Designing a nanobody against an anti-sigma factor antagonist

A protein surface that mixes greasy and charged groups poses an awkward chemical problem. Its nonpolar patches are best shielded from water, but covering them can also strip water from nearby charges and backbone groups, which then need new partners. The site considered here, on an anti-sigma factor antagonist from Actinomycetes, had that character, with leucines, valines and phenylalanines lying among histidines, arginines and aspartates.

The binder was a nanobody of 122 residues. A script chose mutations and applied them to the best design so far. Every structure and binding effect described here was predicted by computer, with no experimental measurement behind it.

Target sequence: MRIERSTRGTVLVVALRGELDGAVASEVHDELDGLVAGGGGGVALDLGGMTYVSSAGLRFLLLVHHHARRRGVRLALAGVRPDVHEVMAATGFIDAFVVADSVDDAVEALVR

Starting nanobody: QVQLQESGGGLVQAGGSLRLSCAASGSLSGLVFMGWYRQAPGKEREFVATIFRVGTTFYADSVKGRFTISRDNAKNTVYLQMNSLKPEDTAVYYCAVELKSSGRYSEITEYWGQGTQVTVSS

Predicted starting complex, target first:
Amino acid sequence: MRIERSTRGTVLVVALRGELDGAVASEVHDELDGLVAGGGGGVALDLGGMTYVSSAGLRFLLLVHHHARRRGVRLALAGVRPDVHEVMAATGFIDAFVVADSVDDAVEALVR
Amino acid sequence: QVQLQESGGGLVQAGGSLRLSCAASGSLSGLVFMGWYRQAPGKEREFVATIFRVGTTFYADSVKGRFTISRDNAKNTVYLQMNSLKPEDTAVYYCAVELKSSGRYSEITEYWGQGTQVTVSS
């Protein structure tokens, strides 16, 4: 799993590349949580490169969501692949998030 | 409006058990999840457990295997069964719900209870 960061105006864009499972989530927890906490203009998670997510990976994303909520940071998911989206929808996980088809759409939702 | 009332907190010896309850009044239309958070003195409020509308559950690592969240849909009540309690579990426990409004520009609204104290002595 790689984490890549960029900015679009005031919005922090954080891209997740690869597979997200429990072992990977443990390894990247502090980095991703720290990036989200620093996103005062909102954070778009670009999931277009996330090819797989386990139950432990979903729990990690939910922890990121909870941490963002406590800090008043708006969070949106972008580019979720159809197979990953199906898993998120079946668990009810997708309902906790603002979801956009693209990073551009997520940024637009966050600045509104 | 949703109002949340926690109960079941108290003082318990390490290794003991408590069961927290949270009754929700008002409309839960658009329910995403109900859950529990806790806040120890001098710390940020932290996630403990959630249960989603469809029944999926998630737990913080520190409580997984010891705590169980469940829900009674007929009573709009969520429970937290806490077993094998440790002194580090000492905190005010808060019930929360997240609702999502319908429509294209749906909003997520969060409601909180007032909290119930859990104290675990060694």
């Amino acid at each position: 799993m790689r984490i890549e960061r960029s900015t679009r105006g005031t919005v922090l864009v954080v891209a997740l590349r690869g597979e997200l499972d429990g072992a990977v989530a443990s390894e990247v927890h502090d980095e991703l949580d720290g990036l989200v906490a620093g996103g005062g203009g909102g954070v778009a998670l670009d999931l277009g490169g996330m090819t797989y997510v386990s139950s432990a990976g979903l729990r990690f994303l939910l922890l990121v969501h909870h941490h963002a909520r406590r800090r008043g940071v708006r969070l949106a998911l972008a580019g979720v692949r159809p197979d990953v989206h199906e898993v998120m929808a079946a668990t009810g996980f997708i309902d906790a998030f603002v979801v956009a088809d693209s990073v551009d759409d997520a940024v637009e939702a966050l600045v509104r | 409006q949703v109002q949340l009332q926690e109960s079941g907190g108290g003082l318990v010896q390490a290794g003991g058990s408590l069961r927290l309850s949270c009754a929700a009044s008002g409309s839960l239309s658009g329910l995403v999840f109900m859950g529990w958070y806790r806040q120890a003195p001098g710390k940020e409020r932290e996630f403990v457990a959630t249960i989603f509308r469809v029944g999926t559950t998630f737990y913080a690592d520190s409580v997984k295997g010891r705590f169980t969240i469940s829900r009674d849909n007929a009573k709009n009540t969520v429970y937290l069964q806490m077993n094998s309690l440790k002194p580090e579990d000492t905190a005010v426990y808060y019930c929360a719900v997240e609702l999502k409004s319908s429509g294209r520009y749906s909003e997520i609204t969060e409601y909180w209870g007032q909290g119930t104290q859990v104290t675990v002595s060694s």

Residues are numbered sequentially along each chain, without an antibody numbering scheme, and all mutations were in the nanobody. In the starting model, its framework and CDR2 loop lay against the target's helices around L62, H66 and F93, while CDR3 reached toward the target's R69, F97 and R112.

Trial 1. T56Y/Y105Q changed two loops at once. In CDR2, T56 had rested against the target's T91 and hydrogen-bonded to its backbone, while Y105 in CDR3 had leaned on the target's R112. The pair was predicted to diminish binding. No reliable pose emerged, so there were no new contacts to inspect. Added bulk at 56 or the missing ring at 105 could have been responsible, and the starting design was kept.

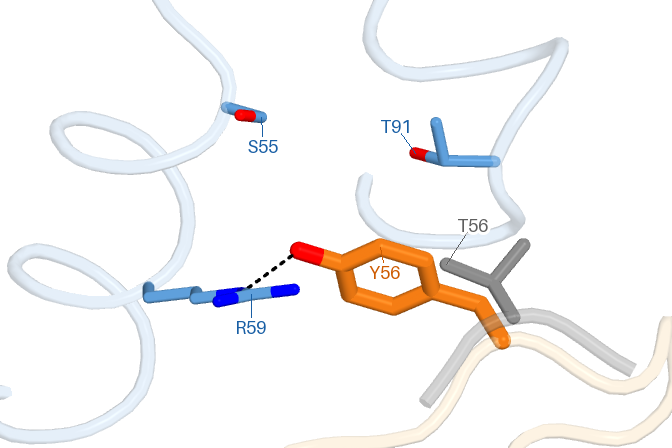
T56Y is shown near the target's S55, R59 and T91, with the old side chain gray, the new one orange and target residues blue, as in all the close-ups. In every panel, a dashed line is a polar contact in that particular model; the discussion ignores those that don't recur across predictions.

Trial 2. T56S/E98H trimmed the threonine beside the target's T91 and replaced a CDR3 glutamate, which had formed a hydrogen bond with the target's H65 and a salt bridge with its R69. Predicted binding was far weaker. Again the complex could not be placed with confidence. Serine keeps a hydroxyl, whereas histidine gives up the negative charge that suited R69, so E98H seemed the likelier cause, though it was never tested alone.

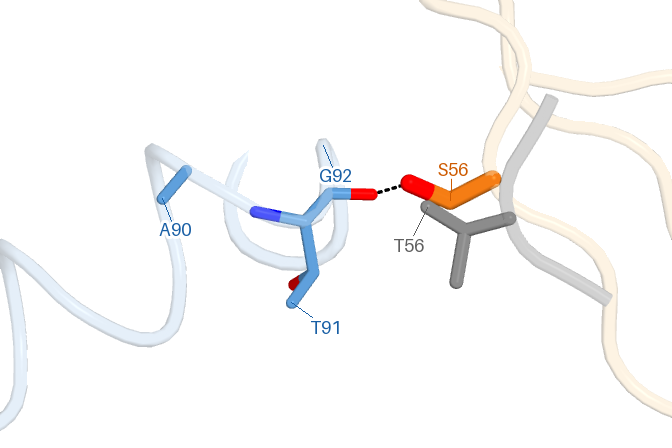
T56S is shown with the target's A90, T91 and G92.

Trial 3. E107Y/I108P altered neighbors in CDR3. E107 had no consistent partner on the target, and I108 had lain against the target's F97. The predicted effect was positive, and this became the best design so far. Y107 settled against the target's R74, V98 and L110 and hydrogen-bonded to the backbone of L75, while the backbone of P108 formed a hydrogen bond with the target's R69. Nearby, the nanobody's R104 paired with the target's D101, and its Y105 moved from R112 onto V98 and V99. The tyrosine probably covered an unused nonpolar patch and the proline may have stiffened the loop, but the credit could not be divided.

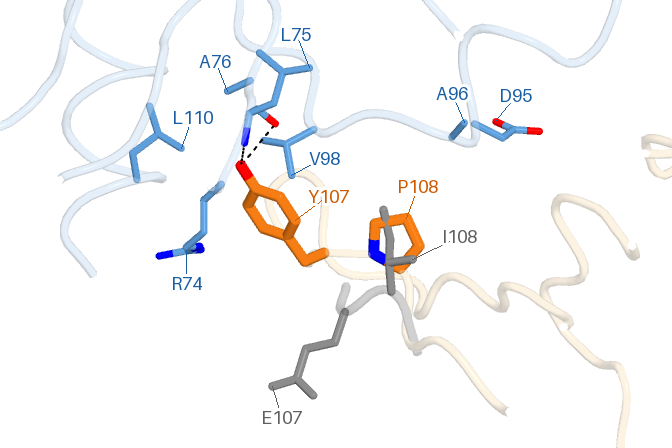
E107Y/I108P is shown among target residues including R74, L75, A96, V98 and L110.

Trial 4. T56H changed only the CDR2 threonine that touched the target's T91 and bonded to its backbone. Predicted binding was essentially unchanged, and the mutation was not kept. Histidine still lay against T91 but made no hydrogen bond, and the nanobody's Y105 lost touch with the target's V99. The backbone bond at 56 therefore appeared dispensable.

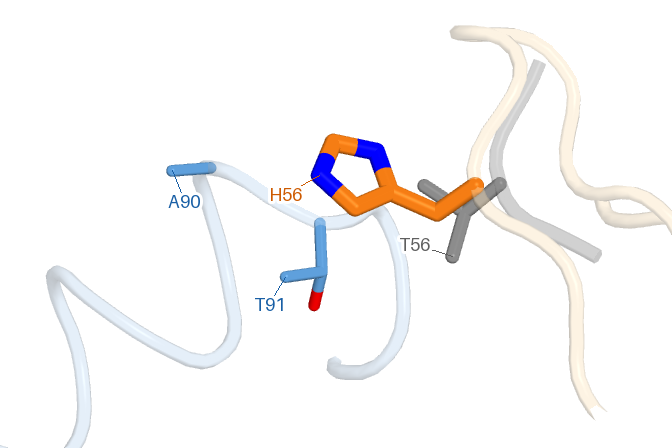
T56H is shown beside the target's A90 and T91.

Trial 5. V32K put a lysine in CDR1, where valine had nestled against the target's D95 and A96. This was predicted to impair binding severely. The model yielded no trustworthy arrangement of the two proteins. A positive charge near an aspartate looks attractive on paper, but a long, charged side chain may have been hard to accommodate where a compact, nonpolar one had fitted.

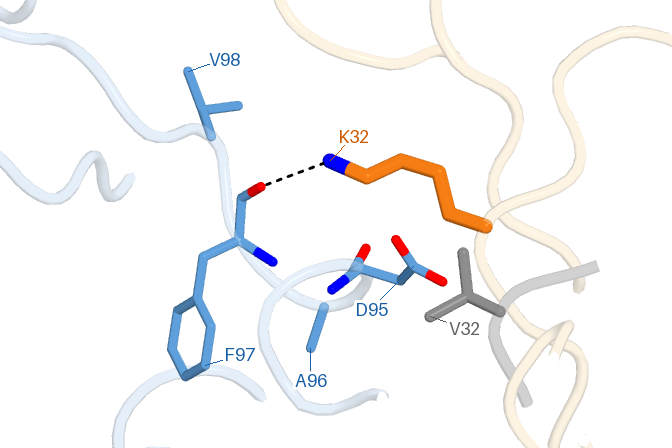
V32K is shown with the target's D95, A96, F97 and V98.

Trial 6. Y105L/E110W made two substitutions in CDR3. Y105 had spread across the target's V98, V99, A100 and A109, and E110 had touched the target's R69 and formed a salt bridge with R70. The predicted effect was strongly negative. Of the tyrosine's partners, leucine kept only A100 and A109, while W110 lay against the target's H66 and R69 with no charge to offer. The nanobody's E98 also lost its salt bridge to R69, and its K100 lost a hydrogen bond to the target's F97 backbone. Reduced coverage and broken charge pairs probably both mattered.

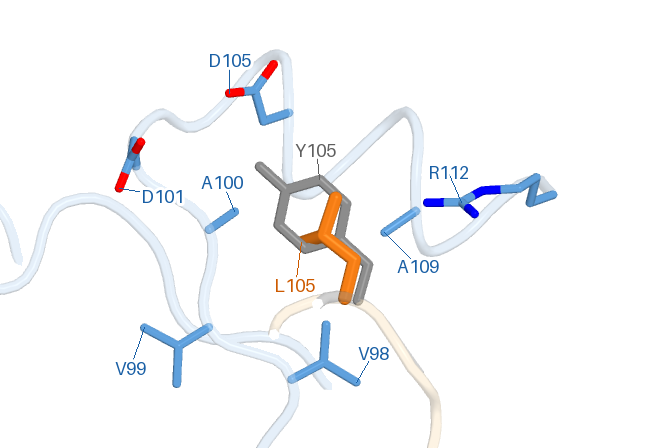
Y105L is shown with target residues including V98, V99, A100 and A109.

Trial 7. F52K replaced the CDR2 phenylalanine that sat against the target's L62, G92 and F93. Binding was predicted to be much weaker. No dependable pose was found. The likely trouble was that lysine removed a broad aromatic face and brought a charge into a nonpolar patch, where shedding its water would be costly.

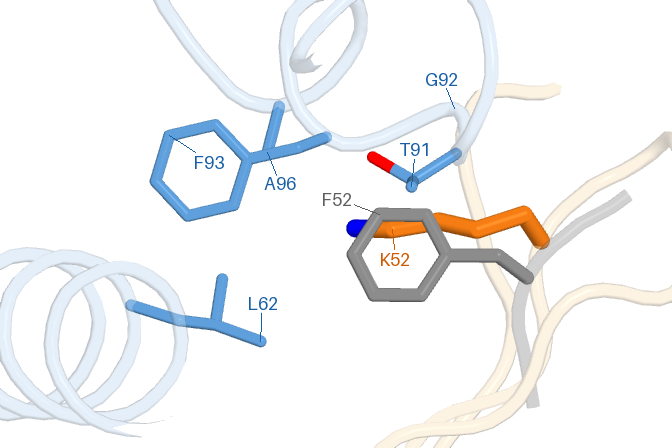
F52K is shown with the target's L62, T91, G92, F93 and A96.

Trial 8. Y107V shortened the CDR3 residue that covered the target's R74, V98 and L110 and bonded to the L75 backbone. The mutation was predicted to diminish binding sharply. Valine only grazed the target's R69 and R74, and the salt bridges from the nanobody's E98 and E110 disappeared too. Being hydrophobic was apparently not enough here, since a short, branched side chain could not reach across the patch.

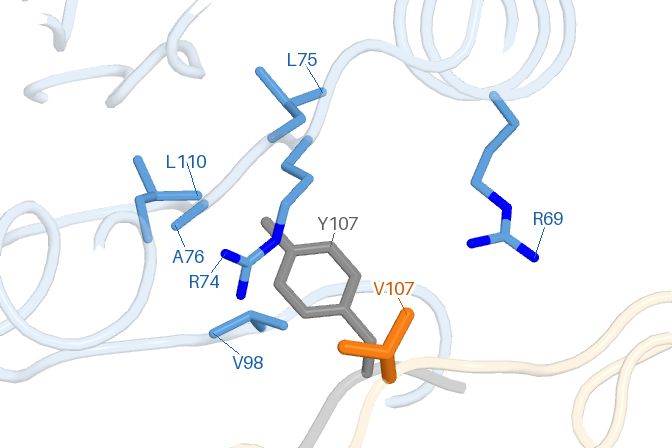
Y107V is shown with the target's R69, R74, L75, A76, V98 and L110.

Trial 9. R104Y/Y105K exchanged the order of basic and aromatic residues in CDR3. R104 had formed a salt bridge with the target's D101, and Y105 had covered the target's V98, V99, A100 and A109. Predicted binding was weaker. Y104 found no lasting partner, and K105 merely brushed V98 and V99. Each position gave up its interactions with little in return, so this trial alone could not say which loss counted more.

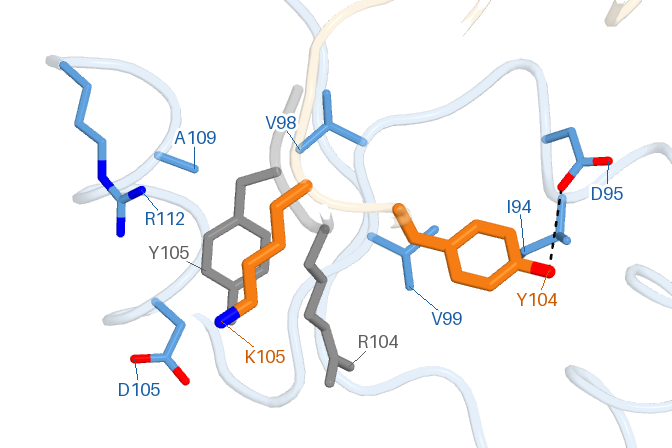
R104Y/Y105K is shown near target residues including D95, V98, V99, D105 and A109.

Trial 10. K100R swapped one basic residue for another in CDR3, where lysine had hydrogen-bonded to the backbone of the target's F97. The predicted effect was neutral, so lysine stayed. Arginine bonded to the backbone at both D95 and F97. Elsewhere, the nanobody's F58 gained contact with the target's F93, and its Y105 slipped off V99. Either long, positive donor seemed able to serve this stretch of backbone.

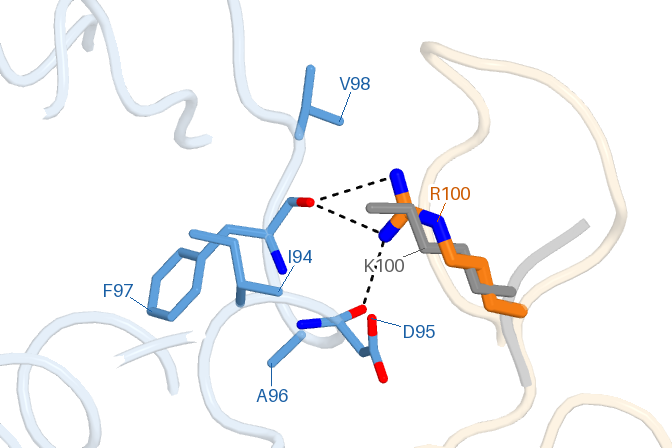
K100R is shown alongside the target's I94, D95, A96, F97 and V98.

Trial 11. F52Y added a hydroxyl to the CDR2 ring that contacted the target's L62, G92 and F93. This was predicted to boost binding, and it was carried forward with E107Y/I108P. The nanobody shifted on the target. Y52 now lay against L62, H65, H66 and A96, with hydrogen bonds to H65 and the backbone of H66. The nanobody's F33 moved from H66 to R69, its F47 reached R70 and its V54 met G92, while its Y37 lost a bond to H66 and its V32 left D95. The hydroxyl probably favored the new pose by giving the ring a polar anchor on the helix.

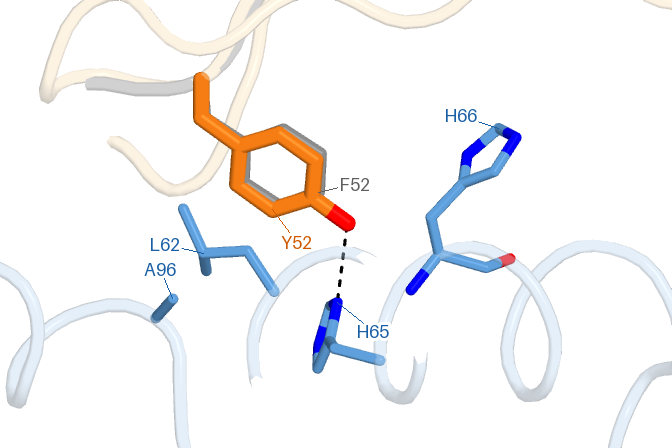
F52Y is shown with the target's L62, H65, H66 and A96, with the old binder laid onto the new pose.

Trial 12. Y52W enlarged the ring that lay among the target's L62, H65, H66 and A96 and hydrogen-bonded to both histidine residues. The predicted effect was large and negative. Tryptophan sat against L62, G92, F93 and A96, much as phenylalanine once had, and the contacts gained by the nanobody's F33, F47 and V54 vanished. Together with the phenylalanine and lysine results, this suggested that position 52 needed both a ring and a well-placed hydroxyl.

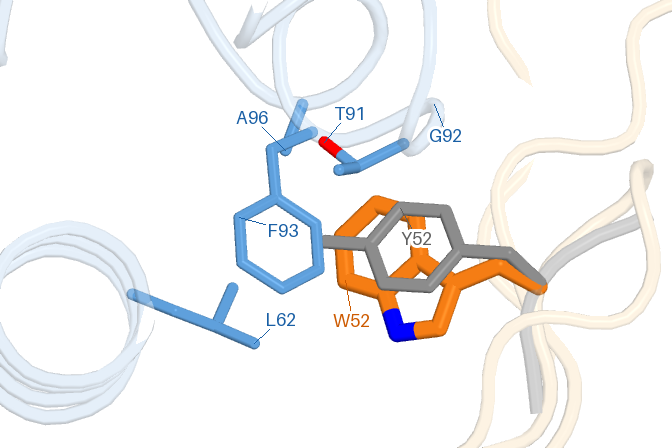
Y52W is shown with the target's L62, T91, G92, F93 and A96, with the old binder laid onto the new pose.

Trial 13. F58W enlarged another CDR2 aromatic, which had rested on the target's L62, L63 and H66. It was predicted to impair binding greatly. Tryptophan kept L63 and H66 but lost L62. The nanobody's Y52 also parted from the target's A96, and its Y105 from the target's V99 and D105. The larger ring may have fitted the helix poorly and nudged the rest of the interface out of place.

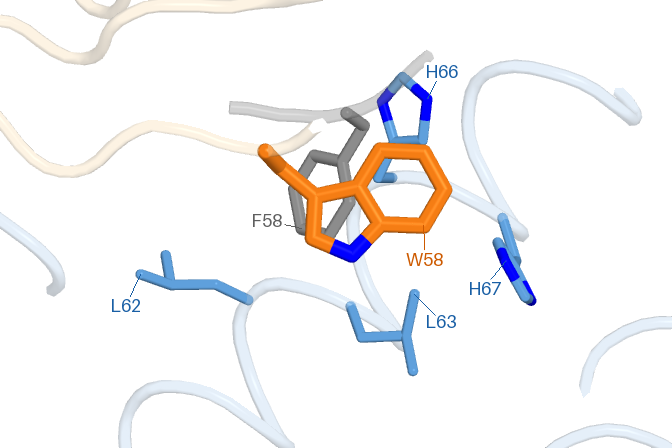
F58W is shown against the target's L62, L63, H66 and H67.

Trial 14. K100S shortened the CDR3 side chain that bonded to the target's F97 backbone. Predicted binding became weaker. Serine made only glancing contact with the target's D95, and the hydrogen bond was gone. Since arginine had been tolerated here, the position seemed to need length, and perhaps positive charge, to engage the backbone carbonyls.

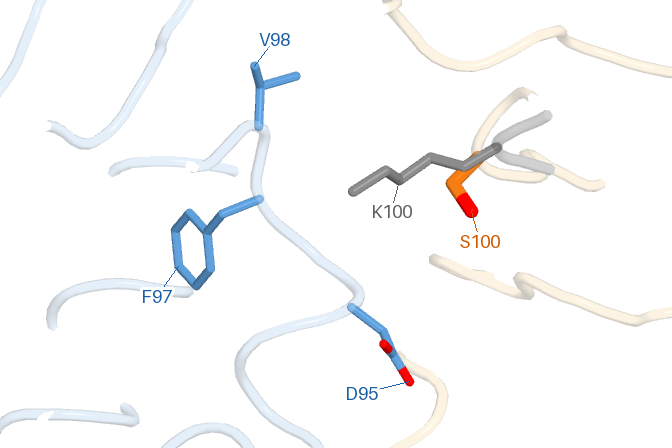
K100S is shown with the target's D95, F97 and V98.

Trial 15. Y107Q replaced the CDR3 tyrosine, which in the shifted pose touched the target's R74 and V98. Predicted binding stayed about level, and the mutation was set aside. Glutamine hydrogen-bonded to R74, and the nanobody's K100 gained contact with the target's F97, although its F33 and E110 drew away from R69. A polar bond apparently made up for the ring. Unlike valine, tested in the earlier pose, glutamine had the reach to engage R74.

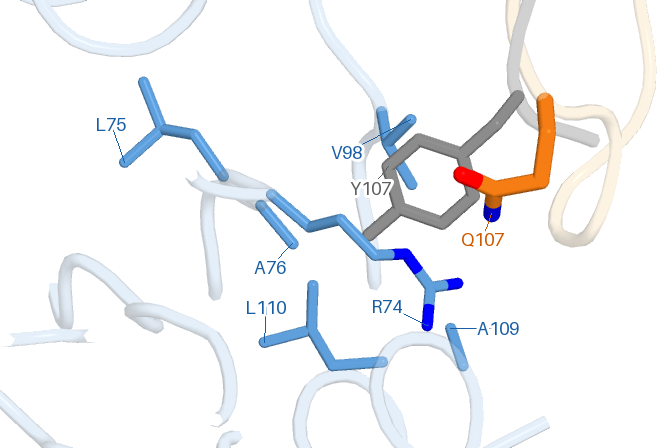
Y107Q is shown with the target's R74, L75, A76, V98, A109 and L110.

Trial 16. R104L removed the CDR3 arginine that paired with the target's D101. There was no appreciable predicted effect, and arginine was retained. Leucine only skimmed the target's V99, and the salt bridge was lost. That charge pair may have been worth little, as is common for those exposed to water. This made Y105K the more suspect mutation in trial 9, though the pose and the replacement at 104 differed.

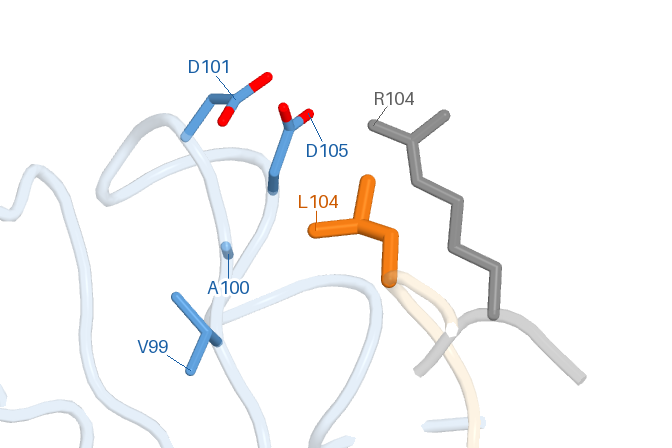
R104L is shown near the target's V99, A100, D101 and D105.

Trial 17. S106R placed a long, charged residue in CDR3, where serine had made only slight contact with the target's V98. It was predicted neither to improve nor to impair binding, and was not adopted. Arginine stayed at the fringe of the target's V98 and R112. The nanobody's Y105 gained a hydrogen bond to the target's D101, while several contacts with R69 were lost. Position 106 probably faced mostly into solvent.

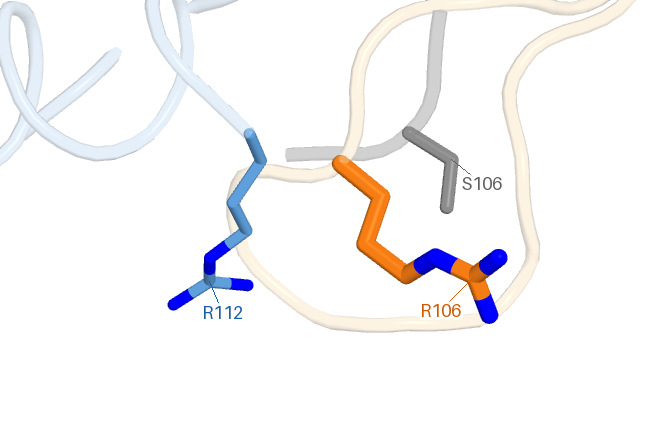
S106R is shown near the target's R112.

Trial 18. Y107M put a flexible, sulfur-containing chain in place of the CDR3 ring touching the target's R74 and V98. The mutation was predicted to improve binding and was kept. Methionine held both contacts and also reached the target's L110, which tyrosine no longer touched in the shifted pose. The nanobody's F33 gained contact with the target's H65, while its E110 lay less closely against R69. Methionine likely combined the reach that valine lacked with more nonpolar surface than glutamine and more flexibility than tyrosine.

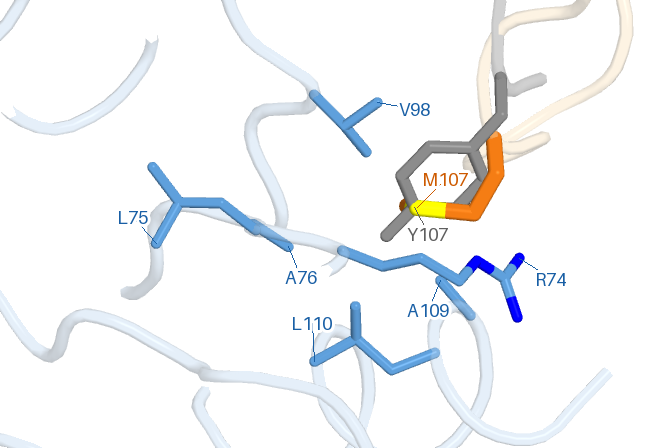
Y107M is shown with the target's R74, L75, A76, V98, A109 and L110.

The design from trial 18 was the best overall, differing from the start by F52Y/E107M/I108P. Its predicted binding was far stronger than that of the starting nanobody, and its interface was modelled with confidence.

Final nanobody: QVQLQESGGGLVQAGGSLRLSCAASGSLSGLVFMGWYRQAPGKEREFVATIYRVGTTFYADSVKGRFTISRDNAKNTVYLQMNSLKPEDTAVYYCAVELKSSGRYSMPTEYWGQGTQVTVSS

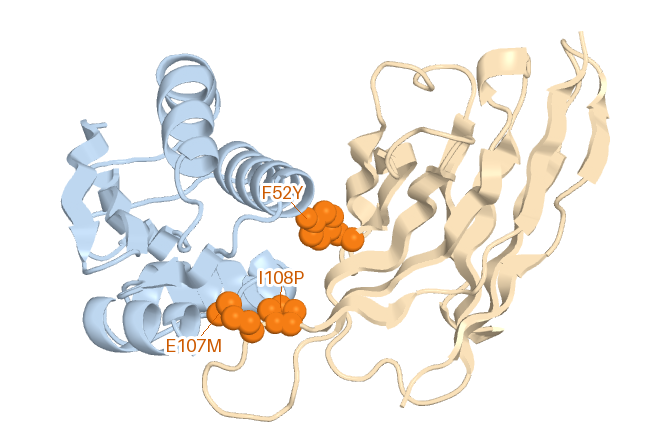
The whole final complex is shown with the target pale blue, the nanobody pale orange and the side chains that differ from the start as orange spheres.

On the target's helical face around L62, H65 and H66, the predictions favored aromatic residues of the right size. Tyrosine at nanobody position 52 supplied both a ring and hydrogen bonds, and phenylalanine suited 58. Tryptophan was best avoided at both, as was lysine at 52 or in place of the compact valine at 32.

Across the target's R74, V98 and L110, they favored a long, uncharged side chain at nanobody position 107, with methionine best and short, branched valine a poor choice. Proline at 108 belonged to the favored loop, though it was never tested alone. The target's backbone around F97 called for a long, basic donor at 100, either lysine or arginine rather than serine.

With less certainty, because they were changed only in pairs, the predictions also favored keeping the nanobody's Y105 over the target's V99, A100 and A109, and its acidic E98 and E110 facing the target's R69. Nanobody positions 56, 104 and 106 each tolerated a substitution without any predicted gain.